# Designing a minibinder against ribosomal protein uL6

A surface rich in lysine and arginine poses a chemical problem. Acidic side chains can pair with it, but water competes for every charge, and attraction alone need not hold a partner in one orientation. Our target, large ribosomal subunit protein uL6 from Chloroflexus aggregans, offers such a surface, and we start from an acidic minibinder of 69 residues.

The target sequence, possibly one domain of the protein: MSRIGKRPITVPKGVQVTIGEQNLVTVKGPKGTLTQKLHPDMIIKQEGDVITVQRPSDEKLHRSLHGLTRTLINNMIVGVTQGWQRALEINGVGYRAQLEGKTLVLNLGFSHPVRIEPPPNISYIVGERKSANDPLSLTVVGIDKQQVGEEAARIRSLRPPEPYKGKGIKYLEEKIRRKAGKAGKAK

The starting binder: MFWNISIALDEDGDVMATYRPSDELMEYIEFGYDENGKPILDAVIDVEDDDELFERLDELEDLFEELIQ

Predicted complex (target, then binder):
Amino acid sequence: MSRIGKRPITVPKGVQVTIGEQNLVTVKGPKGTLTQKLHPDMIIKQEGDVITVQRPSDEKLHRSLHGLTRTLINNMIVGVTQGWQRALEINGVGYRAQLEGKTLVLNLGFSHPVRIEPPPNISYIVGERKSANDPLSLTVVGIDKQQVGEEAARIRSLRPPEPYKGKGIKYLEEKIRRKAGKAGKAK
Amino acid sequence: MFWNISIALDEDGDVMATYRPSDELMEYIEFGYDENGKPILDAVIDVEDDDELFERLDELEDLFEELIQ
């Protein structure tokens, strides 16, 4: 069932994994340190540079947690070595993004700018716009995959994309399709 | 390949879908309402090609329309 959970994880050089009581797992690497409490029923073992995750039963809950637990450990290892990023595009005349120190400042047509202080382990990269018609690049960077995703989603939600003018904030790879009613035609 | 899909109504009341490749490895379909009471369907699906993607997207849009009736 869960082939992902059975796959061993190779710990790269420069990464230290500590498996504490009740599966409090700490992963330390070149880009930082992550700690996460994983489900206590899973059996996490490290032998040399290989980590395996075992489940105590074949019950549906344990099979689901098996794959999830393996994925979460791998994400922490990737995060502290390579990092995680989520790219956004900001479209719209008058929309702006800049950094003031570490603070992300967005002008999105509200009565005043939106100021976002980065949470711990999050940073932003604001790209350059060559012309007013080009999208503005904004990348969320961090070591925690879930946190990067949540931060990117929060920023997108400030001005979700609209279909007609392409105005708003979208994920770089996001595509938009509009379908008029049940007949499939615009009014 | 896994895709994230979000289906909602645009400002004109027409069905709008967004779709992008997903990092998630588990399929799901979730229907609910936002803080303004507007309906949203979110899904992750695993498809083999673009033809299947658009077939599944059509099905999800039809389901969304049925649920908001």

All structures and binding effects here are computed, not measured. Each design adds a mutation to the best design so far and is compared with it. At first that is the starting binder, which the prediction cannot place reliably on the target.

## The binder's strands and helix

Does R20Y cost us anything in binding to the target? No, predicted binding holds about level. The mutation trades a positive charge on the binder's second strand for an aromatic ring. Neither version has a trustworthy position on the target, so there are no contacts to compare, and we keep the starting design.

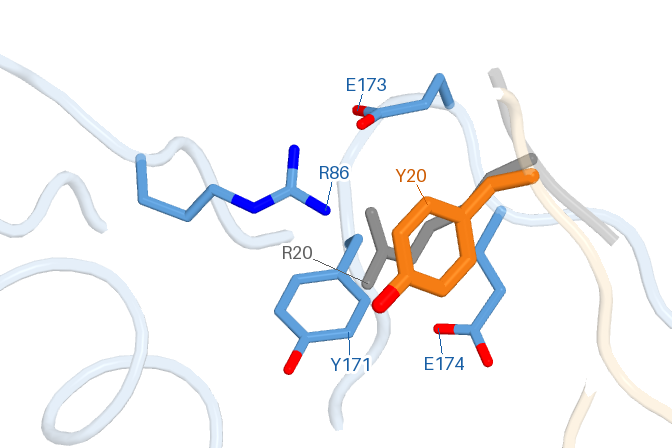
R20Y is shown near the target's R86, Y171, E173 and E174, with the old side chain gray, the new one orange and target residues blue. These views use one predicted model apiece and draw its polar contacts as dashes; only those that persist from model to model count as bonds in the text.

Is the E61L variant predicted to strengthen or weaken binding? It is predicted to weaken it, so E61 stays. Leucine removes a negative charge from the binder's helix. That might be unhelpful against a basic target, but the binding mode is too uncertain to show a lost partner.

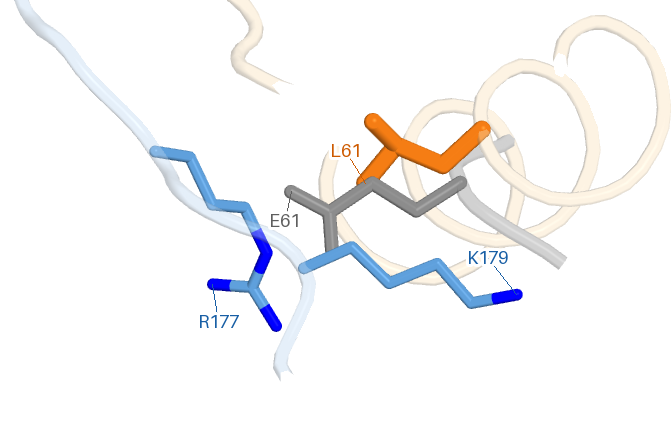
E61L is shown with the target's R177 and K179.

If R20V were made, would binding suffer? Yes, in the prediction it would, and valine is not kept. Although it suits strands, valine has much less reach than arginine or tyrosine. With the binder still unplaced, contacts cannot tell us whether that matters.

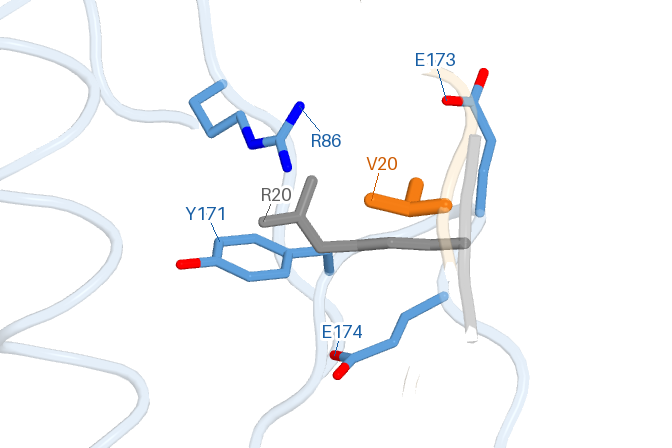
R20V is shown beside the target's R86, Y171, E173 and E174.

Can you tell me if M16Q compromises binding? Yes, predicted binding is compromised, so M16 remains. Glutamine puts a polar amide on the second strand in place of a flexible, nonpolar side chain. Losing nonpolar surface may be the cost, though neither model is reliable enough to confirm it.

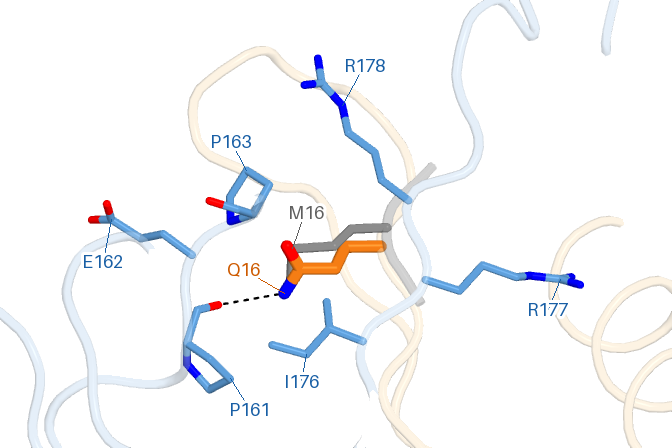
M16Q is shown among the target's P161, E162, P163, I176, R177 and R178.

Can the L57Q variant out-bind the best design so far? No, it is predicted to fall short and is set aside. This mutation makes a hydrophobic helix position polar. Leucine could be supporting the binder's fold or meeting the target, and the uncertain models do not distinguish the two.

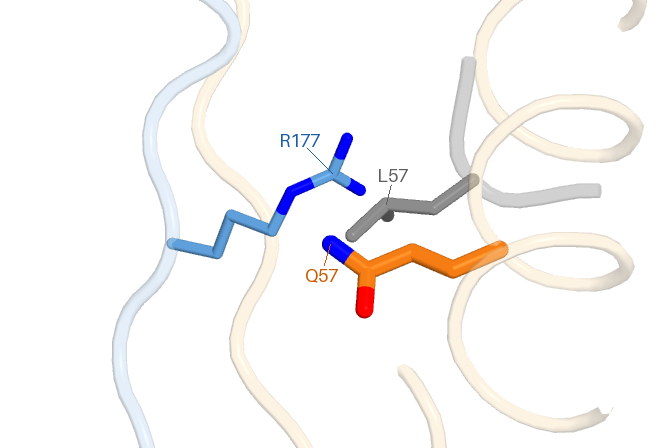
L57Q is shown with the target's R177.

Does R20K cost us any binding? Yes, the prediction is for a loss, so arginine stays. Lysine keeps the positive charge on the second strand but lacks arginine's flat guanidinium group. The two are evidently not equivalent in this calculation, although no dependable contacts explain why.

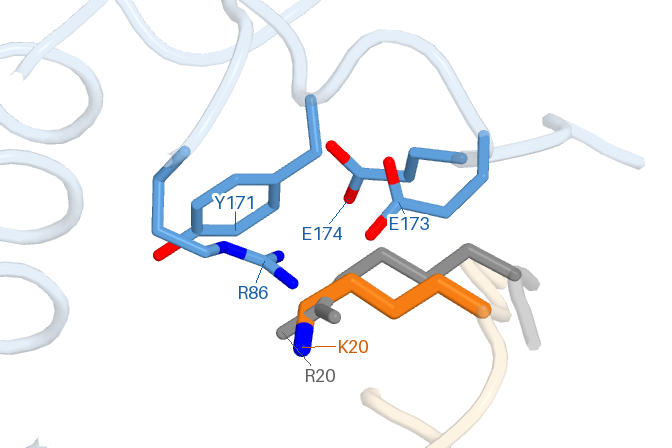
R20K is shown near the target's R86, Y171, E173 and E174.

Is F54E predicted to strengthen or weaken binding? Neither, as predicted binding stays about the same. Exchanging an aromatic ring for a carboxylate is a big chemical change to the binder's helix, yet the binder finds no definite position with either. The mutation is not carried forward.

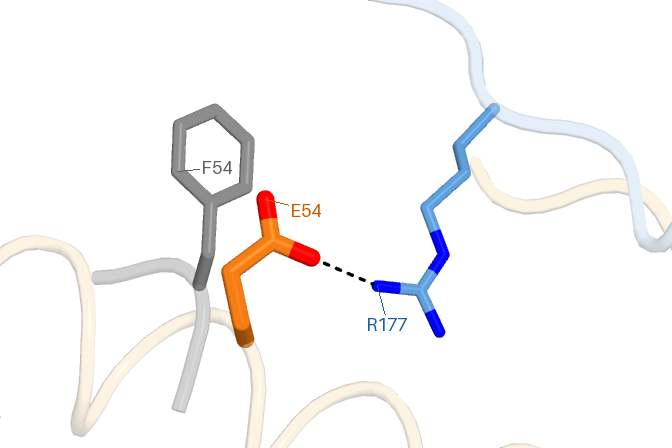
F54E is shown with the target's R177.

If Y19S were made, would binding suffer? Yes, it is expected to, and we keep Y19. Serine retains a hydroxyl but gives up the ring and is less inclined to form a strand. Either difference could matter on the second strand, but there is no settled interface to check.

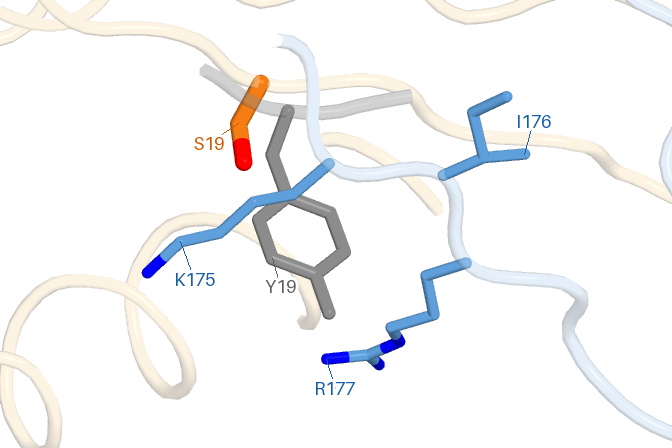
Y19S is shown beside the target's K175, I176 and R177.

Does D46N compromise binding? Yes, computed binding is weaker, so D46 stays. Asparagine nearly preserves the shape of this residue on the binder's fourth strand while removing its charge. The binder's placement remains doubtful, and no particular contact accounts for the result.

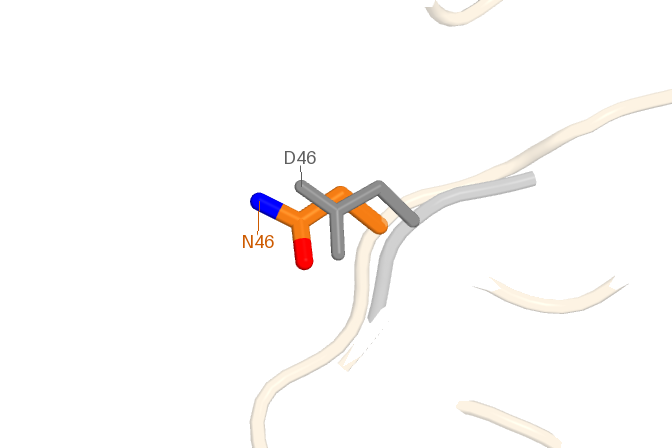
D46N is shown with no target residue close enough to draw.

Can the T18E variant out-bind the best design so far? No, it falls short in the prediction and is dropped. A branched, strand-favoring threonine becomes a longer, charged glutamate on the second strand. Without reliable contacts the cause is unclear, but extra negative charge does not automatically help against this basic target.

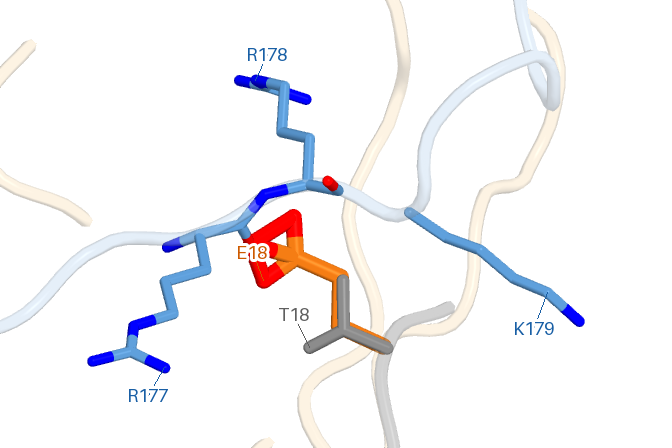
T18E is shown with the target's R177, R178 and K179, with the old binder laid onto the new pose.

Does Y19E cost us anything in binding? Yes, binding is predicted to weaken. Like serine, glutamate removes the ring from this second-strand position, which hints that the ring is useful, though the models again give no firm contacts. The starting binder remains the best design so far.

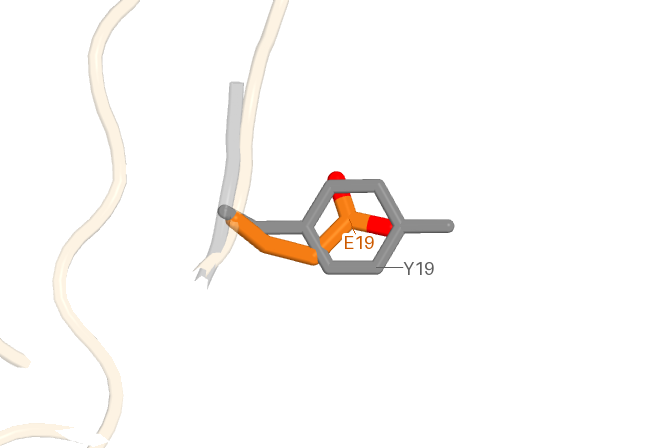
Y19E is shown with the old binder laid onto the new pose and no target residue near enough to draw.

## The loop at position 23 and the neighboring strand

Is the D23W variant predicted to strengthen or weaken binding? It is predicted to strengthen it, and becomes the best design so far. With aspartate in this loop, the binder has no dependable placement. With tryptophan it settles, and the indole lies against the target's strand residues W84, Q85 and R86 and helix residues K145, V148 and G149.

Glycine leaves room for a ring to approach the helix, while valine, tryptophan and the hydrocarbon stems of the polar residues supply nonpolar surface. The indole probably anchors the binder by covering this patch, which a short carboxylate cannot do.

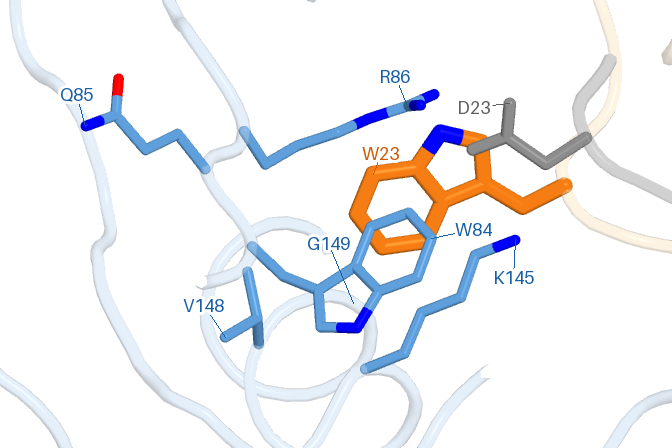
D23W is shown with the target's W84, Q85, R86, K145, V148 and G149.

If M16W were made, would binding suffer? No, predicted binding would improve by a large margin, and we carry it forward alongside D23W. On the second strand, methionine touches the target's P163 and I176. Tryptophan keeps those neighbors and also reaches E162 and R178. A broad, rigid ring seems to fill the space between this target loop and strand more fully, which would also fit the poor showing of the smaller, polar glutamine.

Nearby contacts change as well. The binder's D10 now rests against the target's Y164, both D10 and D12 hydrogen-bond to that tyrosine, and the binder's E11 no longer sits close to the like-charged E162 of the target. Some of the gain may come from this reseating.

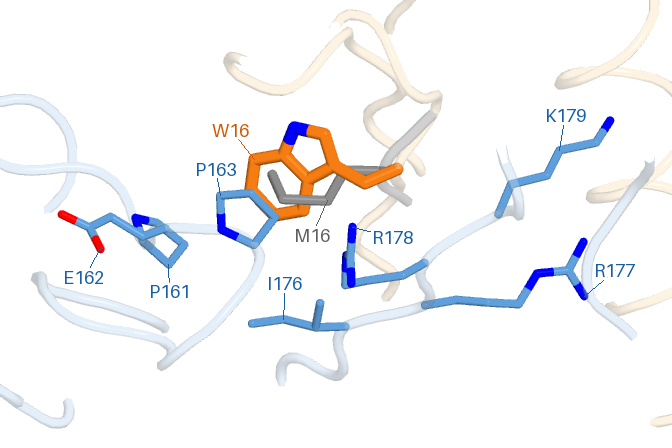
M16W is shown among the target's P161, E162, P163, I176, R177, R178 and K179.

Can you tell me if D14E compromises binding? No, predicted binding is intact, with no clear gain either. Glutamate extends the same charge a little farther from the second strand, but neither side chain keeps a consistent contact with the target. The extra length appears to find no partner, so D14 stays.

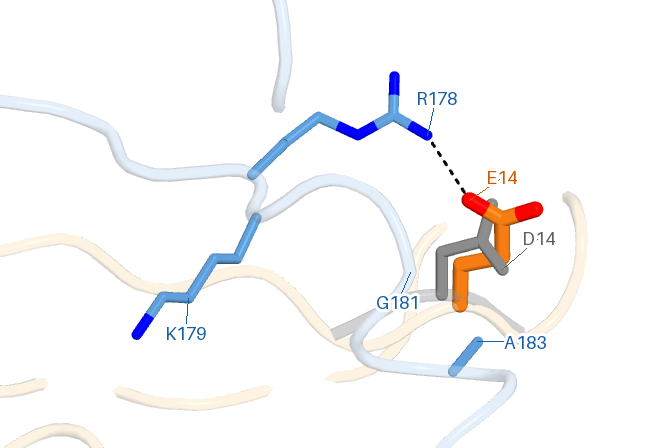
D14E is shown near the target's R178, K179, G181 and A183.

Can the W23D variant out-bind the best design so far? No, it is predicted to fall short, and W23 is retained. The restored loop aspartate touches the target's K145 and forms a salt bridge with it, but the ring's contacts with W84, Q85, R86, V148 and G149 disappear. Elsewhere, the binder's R20 loses both a salt bridge to the target's E174 and an unfavorable approach to R156.

Even with W16 present, the charge pair does not seem to make up for the surface that the indole covers.

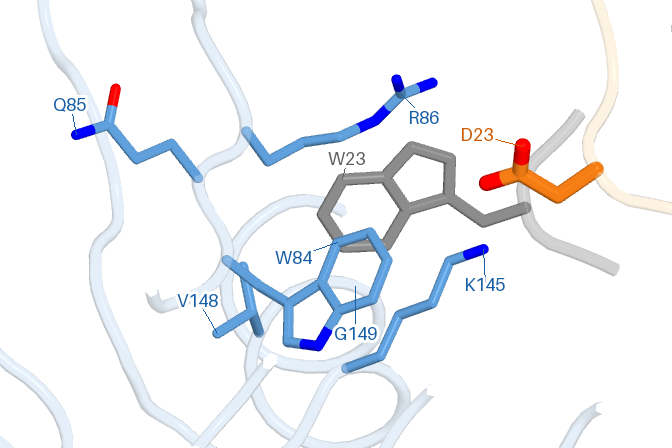
W23D is shown with the target's W84, Q85, R86, K145, V148 and G149.

## The first and second strands

Does D10Q cost us anything in binding? Yes, modelled binding drops, so D10 stays. This first-strand aspartate lies against the target's Y164, hydrogen-bonds to it and forms a salt bridge with R178. Glutamine touches P163 and Y164 but makes neither polar interaction, and the binder's W16 exchanges its contact with the target's E162 for one with P161. A short, charged carboxylate likely serves the tyrosine and arginine together in a way that a longer, neutral amide cannot.

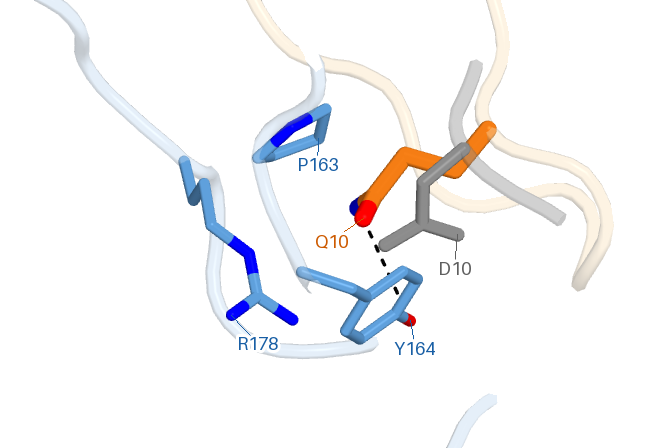
D10Q is shown beside the target's P163, Y164 and R178.

Is R20Y, now alongside W16 and W23, predicted to strengthen or weaken binding? It is predicted to strengthen it, and joins the best design so far. Arginine on the second strand lies against the target's Y171, E173 and E174 and forms a salt bridge with E174, but it also sits near the positive R86 and R156. Tyrosine keeps the close contacts, giving up the salt bridge and the repulsion together. The binder's L25 also gains contact with the target's L72.

A large, neutral ring seems to suit this patch of mixed charge. Removing the charge may not be enough, since valine fared worse in the starting binder. Tyrosine itself made little difference there, perhaps because its benefit requires a binder that is already seated.

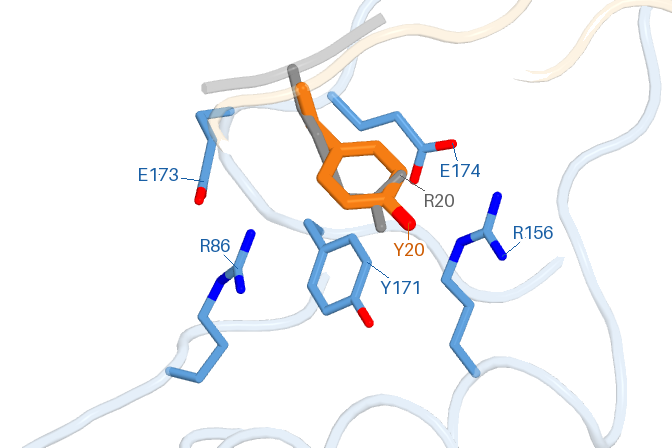
R20Y is shown among the target's R86, R156, Y171, E173 and E174.

If Y19W were made, would binding suffer? No, it is expected to hold steady, and Y19 is kept. Both residues touch the target's K175 and form a backbone hydrogen bond with it. Tryptophan also reaches I176 and R177, but the binder's L25 loses its contact with the target's L72, so the changes may offset each other. Given the serine and glutamate results, this second-strand position appears to prefer a ring without needing a larger one.

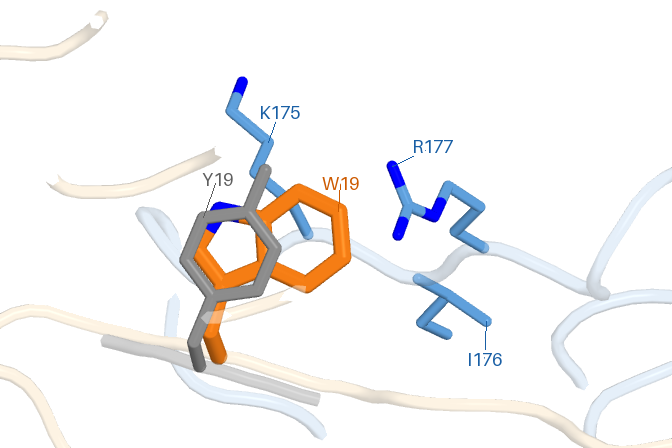
Y19W is shown beside the target's K175, I176 and R177.

## The assembled interface

The best design overall is M16W/R20Y/D23W. It is predicted to bind far better than the starting binder, with a confidently modelled interface.

Its sequence is: MFWNISIALDEDGDVWATYYPSWELMEYIEFGYDENGKPILDAVIDVEDDDELFERLDELEDLFEELIQ

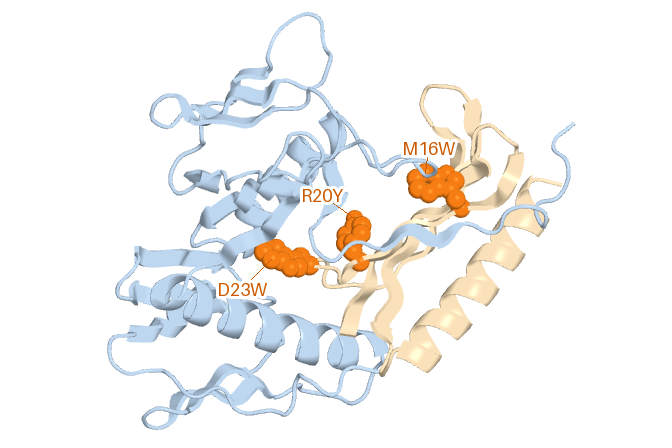
The whole final complex is shown with the target pale blue, the binder pale orange and the side chains that differ from the start as orange spheres.

## What this target wants from a binder

The predictions favor a strand paired with the target's own. The backbones of binder V15, A17 and Y19 hydrogen-bond to those of target K179, R177 and K175, while binder T18 hydrogen-bonds to target E174.

Around that pairing, they favor aromatic side chains: tryptophan at binder position 16 against the target's P163 and I176, tryptophan at 23 over the patch from W84 to the helix bearing V148 and G149, and tyrosine at 20 beside Y171, E173 and E174. Either tyrosine or tryptophan serves at 19. The binder's L25 adds nonpolar contact with target L68, T71 and L72, though it is not tested by mutation.

Acidic residues are favored where they have definite partners. Binder D10 engages target Y164 and R178, with E11 and D12 also holding Y164. In the final model, binder D58 and E61 form salt bridges with target R177 and K179, and binder L57 rests against R177, which may explain the predicted losses for E61L and L57Q. Binder E48 pairs with target R3.

The predictions discourage replacing the rings with small or polar residues, removing the carboxylate at binder position 10, or keeping a positive charge at 20 near the target's arginines. Basic as this target is, they favor covering its surface with well-placed rings even when that costs a salt bridge.